# Editing a nanobody against a Mesorhizobium DUF6894 protein

The target is a DUF6894 domain-containing protein from Mesorhizobium, possibly just one domain of it. The binding site combines β-strands, which offer backbone hydrogen bonds and hydrophobic patches, with a helical surface rich in acidic side chains.

Target sequence: MSNYRFEVIRNGQWLGDAWVDLGSLSEMRREALKALHDIAVDEMASSDLDETVTVSVHDEVGRPVYSATLSVSQTLPAIHHVGR

Starting nanobody: QVQLVESGGGLVQAGDSLRLSCAASGRTLSNYYMGWFRQALGKEREFVAVIIVGINLKYYTDSVKGRFTISRDNAKNTVYLQMNSLKPEDTAVYYCARGESFNPRTKSPPEEYIYWGQGTQVTVSS

Predicted structure:
């Protein structure tokens, strides 16, 4: 088991971090991608803007060990526009 | 100290949806997780879902995957459990709980959660 610091940056803004105990680098990578997926589904569905989210992972001594970025470009009808 | 208050429980029919809320007050920590547990009559408290709040990482017990969704609103310091396609087997008192160091391999048993809410009853009739 190793302890990794996950960090989320959305549109250039730091949103939060957490320490997660994981048993392998493969597991760490899978959980980082899962966090990106969950953010996209949960956060971006309520946003009309283009979005960029990065999950960065560091080991216990602060070395970067993984980073993944998801970018979404959205084309919506004008925000004052749609009779929903 | 942290206080947790659940709301949103009730009586519904099978197939219906409910949304539970867990509002937290007191000290906010950046490295915390919030979970939902449930306890049916005569049974032990069992894990339902958890969110590692700072990074939106989520886990579910198998019987609720695809039906329940845990989410957060950091501005309101609130965690939600959206429960869709409810079944009579989901009938229980639902508790929210908060812990500080999450380990997905140990399935963070109830003993690792530090703060607990008072519970909210969910009853699903056939």
């Amino acid at each position: 088991m190793s302890n990794y610091r996950f960090e989320v940056i959305r549109n250039g803004q730091w949103l939060g971090d957490a320490w997660v105990d994981l048993g392998s680098l493969s597991e760490m990578r899978r959980e980082a991608l899962k966090a990106l997926h969950d953010i996209a589904v949960d956060e971006m569905a309520s946003s009309d803007l283009d979005e960029t989210v990065t999950v960065s992972v560091h080991d216990e001594v602060g070395r970067p060990v993984y980073s993944a970025t998801l970018s979404v470009s959205q084309t919506l009808p004008a925000i004052h526009h749609v009779g929903r | 100290q942290v206080q947790l208050v659940e709301s949103g429980g009730g009586l519904v029919q099978a197939g219906d949806s409910l949304r539970l809320s867990c509002a937290a007050s007191g000290r906010t920590l950046s490295n915390y997780y919030m979970g939902w547990f449930r306890q049916a009559l005569g049974k032990e408290r069992e894990f339902v879902a958890v969110i590692i709040v700072g990074i939106n990482l989520k886990y579910y017990t198998d019987s609720v995957k695809g039906r329940f969704t845990i989410s957060r609103d950091n501005a309101k310091n609130t965690v939600y459990l959206q429960m869709n396609s409810l079944k009579p087997e989901d009938t229980a008192v639902y508790y929210c709980a908060r812990g500080e160091s999450f380990n997905p391999r140990t399935k963070s048993p109830p003993e690792e959660y530090i703060y607990w809410g008072q519970g909210t009853q969910v009853t699903v009739s056939s």

Residues are numbered sequentially along each chain. Every structure here, and every gain, loss or tie, is calculated rather than measured.

At the start, the binder's CDR2 supplies most of the interface. Its Ile55 rests on the target's Phe6, Val8, Asp17 and Ala18, while its residues 56 to 59 engage the helical surface. Binder Arg72, in the framework, forms a salt bridge with target Glu43, as does Arg105, in CDR3, with target Glu27. Each candidate is made from the best design so far, called the template. Edits always refer to the binder.

## Leu57Lys + Lys58Val

Judged against the template, Leu57Lys + Lys58Val greatly diminishes predicted binding. In the template, Leu57 lies against target Lys34 and Ala35, while Lys58 hydrogen-bonds through its backbone to Lys34 and forms a salt bridge with Asp42. The candidate cannot be placed reliably. Valine cannot make that bridge, and the new lysine may sit poorly beside target Lys34.

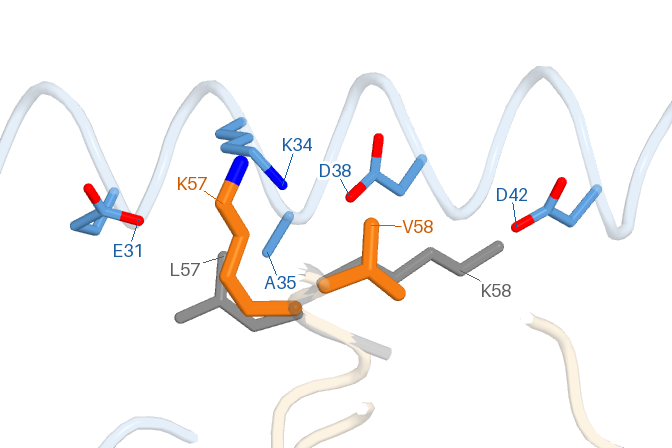
Leu57Lys + Lys58Val overlaid on the template's pose near target Lys34, Ala35 and Asp42, with old side chains gray, new ones orange and target residues blue. Throughout, dashed lines are the polar contacts of just the one model drawn; only those that persist from model to model count as bonds in the text.

## Ile55Leu + Pro104Tyr

The Ile55Leu + Pro104Tyr variant is predicted to bind more weakly than the template. Ile55 covers the strand patch around target Phe6, and Pro104, in CDR3, grazes target Val20, Asp21 and Leu22. No dependable pose emerges. Leucine branches differently and tyrosine lacks proline's backbone constraint, so either could disturb the fit.

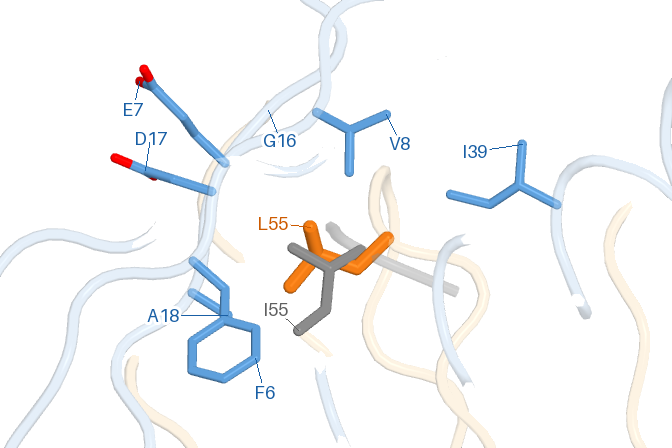
Ile55Leu near target Phe6, Val8, Asp17 and Ala18.

## Asn56Gly + Ser101Asn

In a word, the prediction for Asn56Gly + Ser101Asn is better. Asn56 hydrogen-bonds to target Asp42 and the backbone of Asp38, whereas glycine only brushes Asp38. In CDR3, Ser101 has no stable contact, and asparagine just reaches target Trp19. These contacts do not explain the gain, though glycine may relax CDR2. Both edits enter the template.

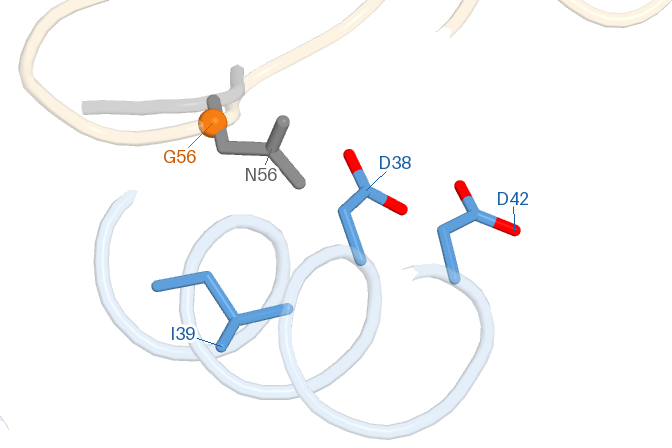
Asn56Gly near target Asp38, Ile39 and Asp42.

## Asn31Arg + Lys58Arg

In the presence of Asn31Arg + Lys58Arg, modelled binding appears greatly diminished. Asn31, in CDR1, skims target Asp17, Ala18 and Trp19, while Lys58 engages Lys34, Asp38 and Asp42. Arginine suits acidic neighbors in principle, but the candidate's placement is uncertain and the cause stays unresolved.

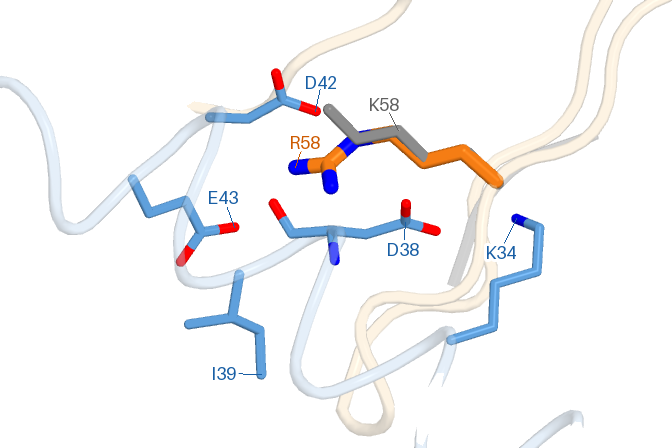
Lys58Arg overlaid on the template's pose near target Lys34, Asp38 and Asp42.

## Ile52Asp + Leu57Thr

Against the template, Ile52Asp + Leu57Thr confers much poorer predicted binding, with no trustworthy pose. Ile52, in CDR2, lightly touches target Ala18, so aspartate may bring an unpaired charge to an already acidic surface. Threonine puts a polar group where Leu57 meets target Lys34 and Ala35.

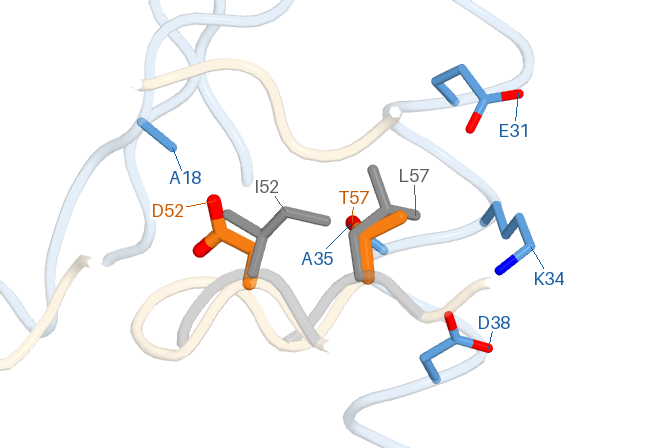
Ile52Asp + Leu57Thr overlaid on the template's pose near target Ala18, Lys34 and Ala35.

## Leu57Ile + Pro104Gly

The Leu57Ile + Pro104Gly variant is expected to be a far weaker binder. It yields no reliable complex. Isoleucine branches closer to the backbone than leucine, which may fit badly against target Ala35. Glycine removes the proline ring, which in this template rests on target Val20 and Leu22.

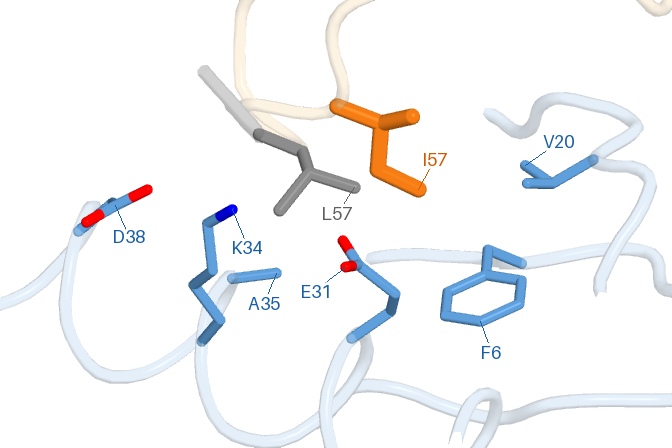
Leu57Ile near target Lys34, Ala35 and Asp38.

## Asn31Arg + Lys58Arg + Lys107Arg

The computed verdict on Asn31Arg + Lys58Arg + Lys107Arg is much worse. Lys107, in CDR3, has no lasting target contact. Changing it does not rescue the earlier arginine pair, and whether Arg58 keeps lysine's bridge to target Asp42 cannot be read from the uncertain pose.

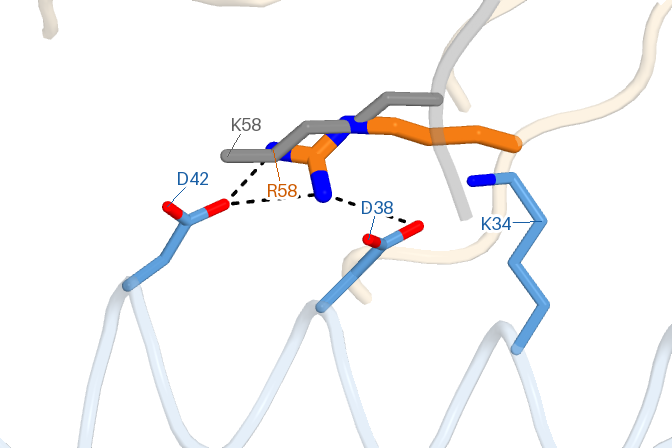
Lys58Arg near target Lys34, Asp38 and Asp42.

## Asn31Arg + Gly56Ser + Leu57Ala

With Asn31Arg + Gly56Ser + Leu57Ala, predicted binding appears enhanced. Where asparagine only skimmed the strand, Arg31 lies against target Asp17 and Trp19 and forms a salt bridge with Asp17, despite the like charge of target Arg5 nearby. Ser56 hydrogen-bonds to target Glu43, and Ala57 keeps the Ala35 contact while giving up Lys34.

Binder Ile55 also trades target Ala18 for Ala35, and binder Arg105 settles against Glu27. The smaller residue at 57 may allow this reseating, though no single edit can be credited. All three are carried forward.

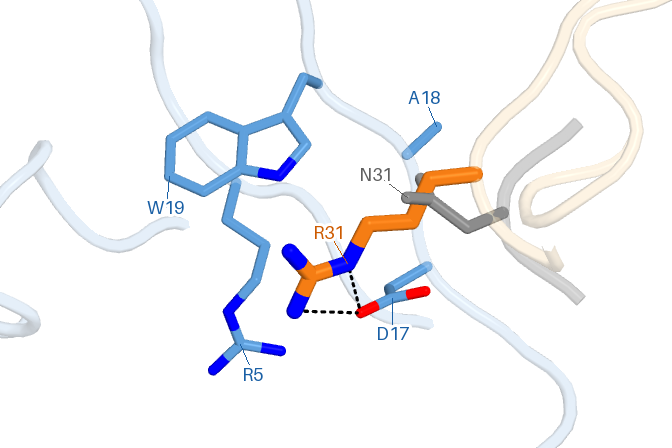
Asn31Arg near target Arg5, Asp17 and Trp19.

## Ser56Gly + Lys58Arg

Relative to the new template, Ser56Gly + Lys58Arg sharply reduces predicted binding. Glycine cannot keep serine's side-chain hydrogen bond to target Glu43, and arginine changes the group that pairs with Asp42. Without a credible pose, neither can be singled out.

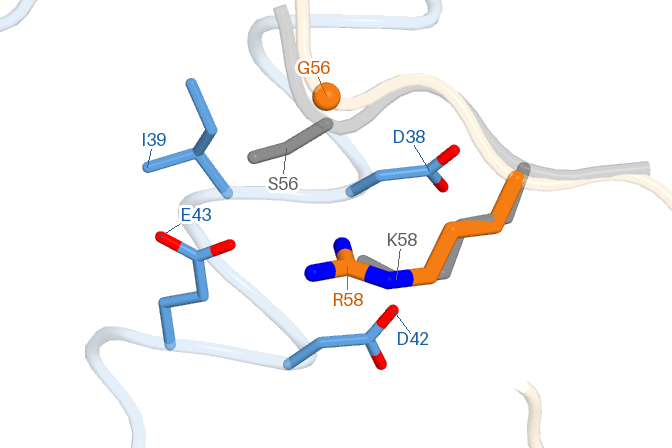
Ser56Gly + Lys58Arg overlaid on the template's pose near target Asp38, Asp42 and Glu43.

## Ala57Leu + Lys58Arg

The Ala57Leu + Lys58Arg variant is modelled as a much weaker binder. Leu57 still meets target Ala35 and Arg58 still pairs with Asp42, but the backbone hydrogen bonds from position 58 to Lys34 and Asp38 disappear. So do binder Ile55's contact with Ala35, binder Phe102's backbone bond to Trp19 and binder Arg105's contact with Met1. Together, the larger side chains may shift the binder out of its close fit.

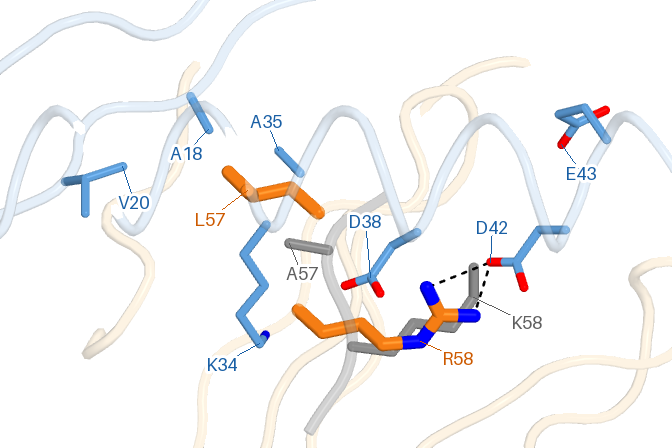
Ala57Leu + Lys58Arg near target Lys34, Ala35, Asp38 and Asp42.

## Arg31Lys + Tyr59Phe + Pro104Leu

Summed up, the prediction for Arg31Lys + Tyr59Phe + Pro104Leu is far worse. The pose is unresolved. Lysine keeps the charge but lacks the flat guanidinium group that may suit target Asp17 and Trp19. Phenylalanine lacks the hydroxyl of Tyr59, which hydrogen-bonds to target Glu31, and leucine replaces the ring lying against Val20 and Glu31.

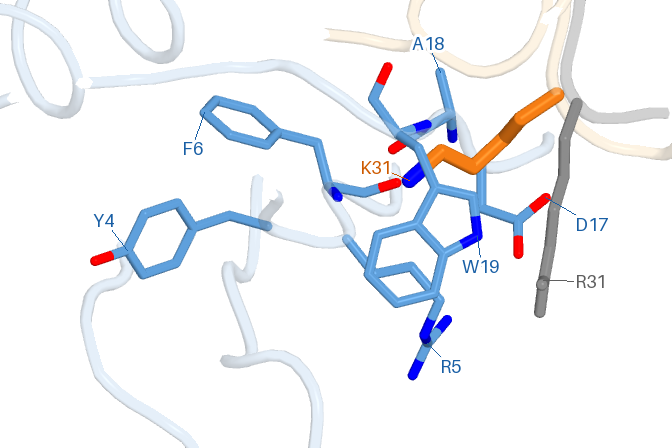
Arg31Lys overlaid on the template's pose near target Arg5, Asp17 and Trp19.

## Arg31Leu + Ser56Arg + Pro104Ile

With Arg31Leu + Ser56Arg + Pro104Ile present, computed binding falls steeply. Leucine forfeits the salt bridge to target Asp17, a long arginine replaces the serine bonded to Glu43, and isoleucine removes proline's constraint beside Val20. Any could contribute, since the binder finds no well-defined position.

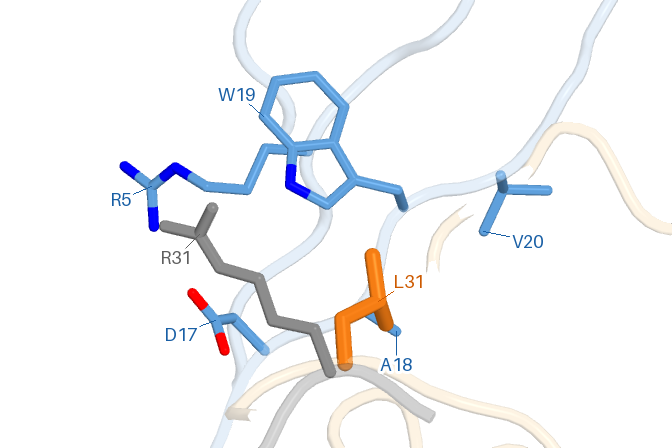
Arg31Leu overlaid on the template's pose near target Arg5, Asp17 and Trp19.

## Arg31His + Tyr59Asn

Compared with the template, Arg31His + Tyr59Asn confers far weaker predicted binding, again without a reliable structure. Histidine is shorter than arginine and mostly neutral, making it a less likely partner for target Asp17. Asparagine lacks the reach and ring with which Tyr59 engages target Glu31 and Lys34.

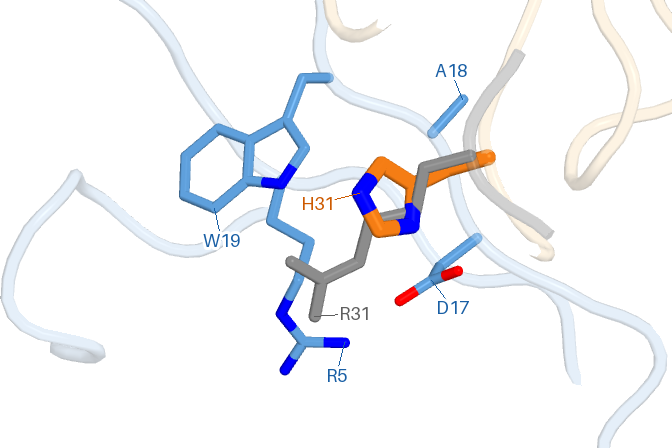
Arg31His overlaid on the template's pose near target Arg5, Asp17 and Trp19.

## Arg31Leu + Ile52Thr

The Arg31Leu + Ile52Thr variant is predicted to bind much more weakly, and its placement is doubtful. Ile52 only grazes target Ala18 and Glu31, so losing the Asp17 salt bridge is the more visible cost. However, isoleucine may also support the shape of CDR2.

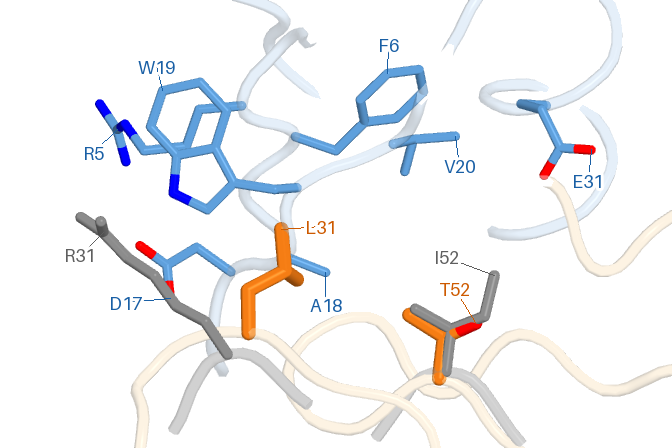
Arg31Leu + Ile52Thr overlaid on the template's pose near target Asp17, Ala18, Trp19 and Glu31.

## Arg31Val + Pro104Asn

In short, Arg31Val + Pro104Asn is computed to be far worse. The binder adopts a different pose. Val31 lies against target Val8, Leu15, Gly16 and Asp17, with a backbone hydrogen bond to Leu15, while Asn104 meets Trp19 instead of Val20 and Glu31. The new contacts apparently do not make up for the lost salt bridge and original seating.

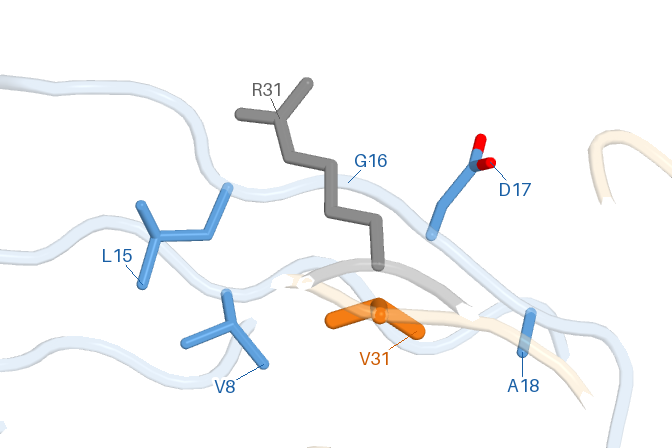
Arg31Val, with the template laid onto the new pose, near target Val8, Leu15, Gly16 and Asp17.

## Ser56Gly + Pro109Leu

In the presence of Ser56Gly + Pro109Leu, modelled binding appears improved. Glycine gives up the hydrogen bond to target Glu43 and only brushes Asp38, while position 109, in CDR3, makes no persistent contact before or after.

The gains lie elsewhere. Binder Arg72 now pairs with Glu43, Asn101 hydrogen-bonds to target Asn3, and Asn103 meets target Asp21, although Pro104 leaves Val20. Either edit might let the loops settle differently. Both join the template.

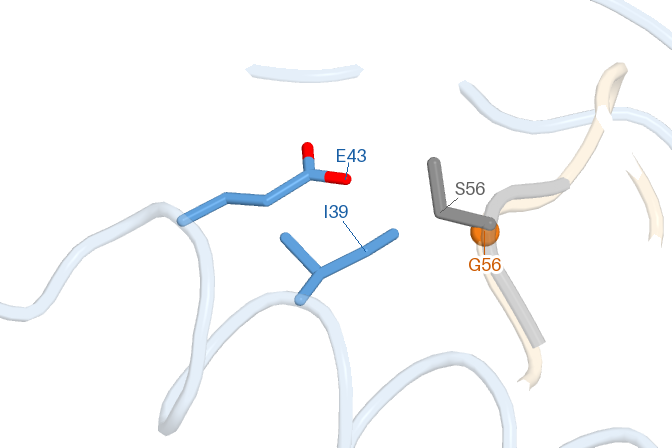
Ser56Gly near target Ile39 and Glu43.

## Ser30Val + Gly54Lys

Set against this template, Ser30Val + Gly54Lys greatly weakens predicted binding and leaves the pose uncertain. Ser30, in CDR1, just touches target Asp17, and valine removes its polarity. Gly54, in CDR2, sits close to target Val8, Leu15, Gly16 and Asp17, where a lysine may not fit despite its complementary charge.

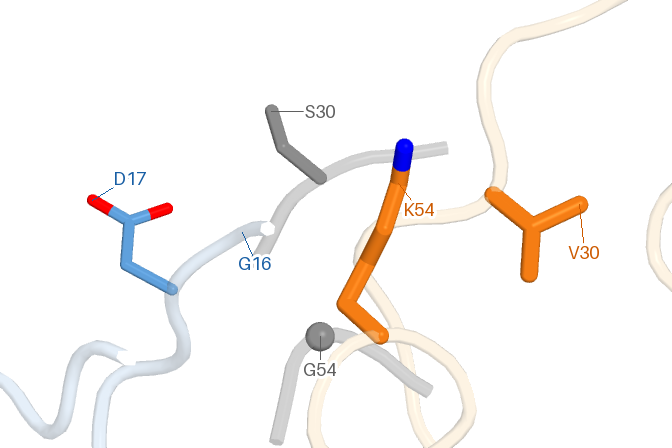
Ser30Val + Gly54Lys near target Gly16 and Asp17.

## Lys58Arg + Lys107Arg

The Lys58Arg + Lys107Arg variant is about equal to the template in predicted binding. Arg58 keeps the backbone bonds to target Lys34 and Asp38 and the bridge to Asp42, and adds a bridge to Glu43. Position 107 still has no regular partner. Arginine at 58 can therefore be accommodated, so its earlier poor showings probably depend on context. The template is unchanged.

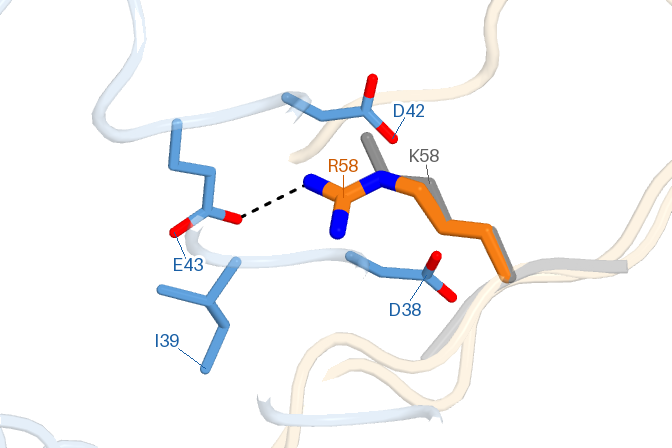
Lys58Arg near target Asp38, Asp42 and Glu43.

## The resulting design

The best design is the Ser56Gly + Pro109Leu candidate, which differs from the start by Asn31Arg + Asn56Gly + Leu57Ala + Ser101Asn + Pro109Leu. It is predicted to bind far better than the starting nanobody, with moderate confidence in the modelled interface.

Final sequence: QVQLVESGGGLVQAGDSLRLSCAASGRTLSRYYMGWFRQALGKEREFVAVIIVGIGAKYYTDSVKGRFTISRDNAKNTVYLQMNSLKPEDTAVYYCARGENFNPRTKSLPEEYIYWGQGTQVTVSS

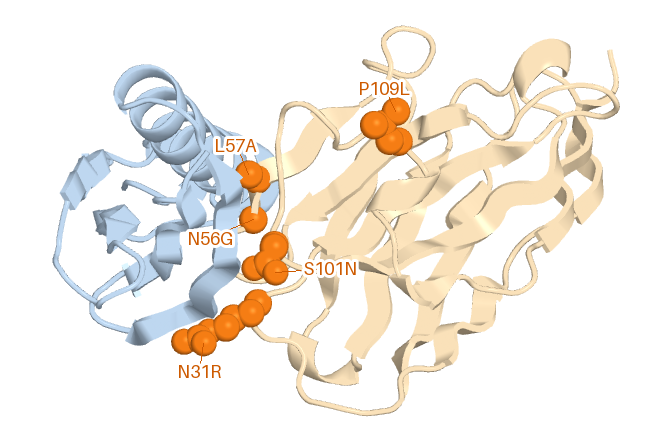
The final complex, with the target pale blue, the binder pale orange and side chains that differ from the start as orange spheres.

## What this target wants

The predictions favor positive side chains opposite the target's acids: binder Arg31 at Asp17, Lys58 at Asp42, Arg72 at Glu43 and Arg105 at Glu27. Arginine at 58 is at best neutral in the combinations tried.

In CDR2, they favor hydrophobic Ile55 against target Phe6, Val8 and Ala35, small residues at 54, 56 and 57, and Tyr59 hydrogen-bonded to Glu31. The backbone at 58 should stay bonded to target Lys34 and Asp38. In CDR3, they favor Asn101 reaching target Asn3, the Phe102 backbone pairing with Trp19 and Asp21, and Pro104 against Leu22 and Glu31.

Edits to avoid include replacing Arg31, Tyr59 or Pro104, putting polar residues at 52 or 57, and crowding position 54. Because all edits were tried in groups, these cautions are inferences. Overall, the predictions favor a well-seated backbone over any one extra side-chain bond.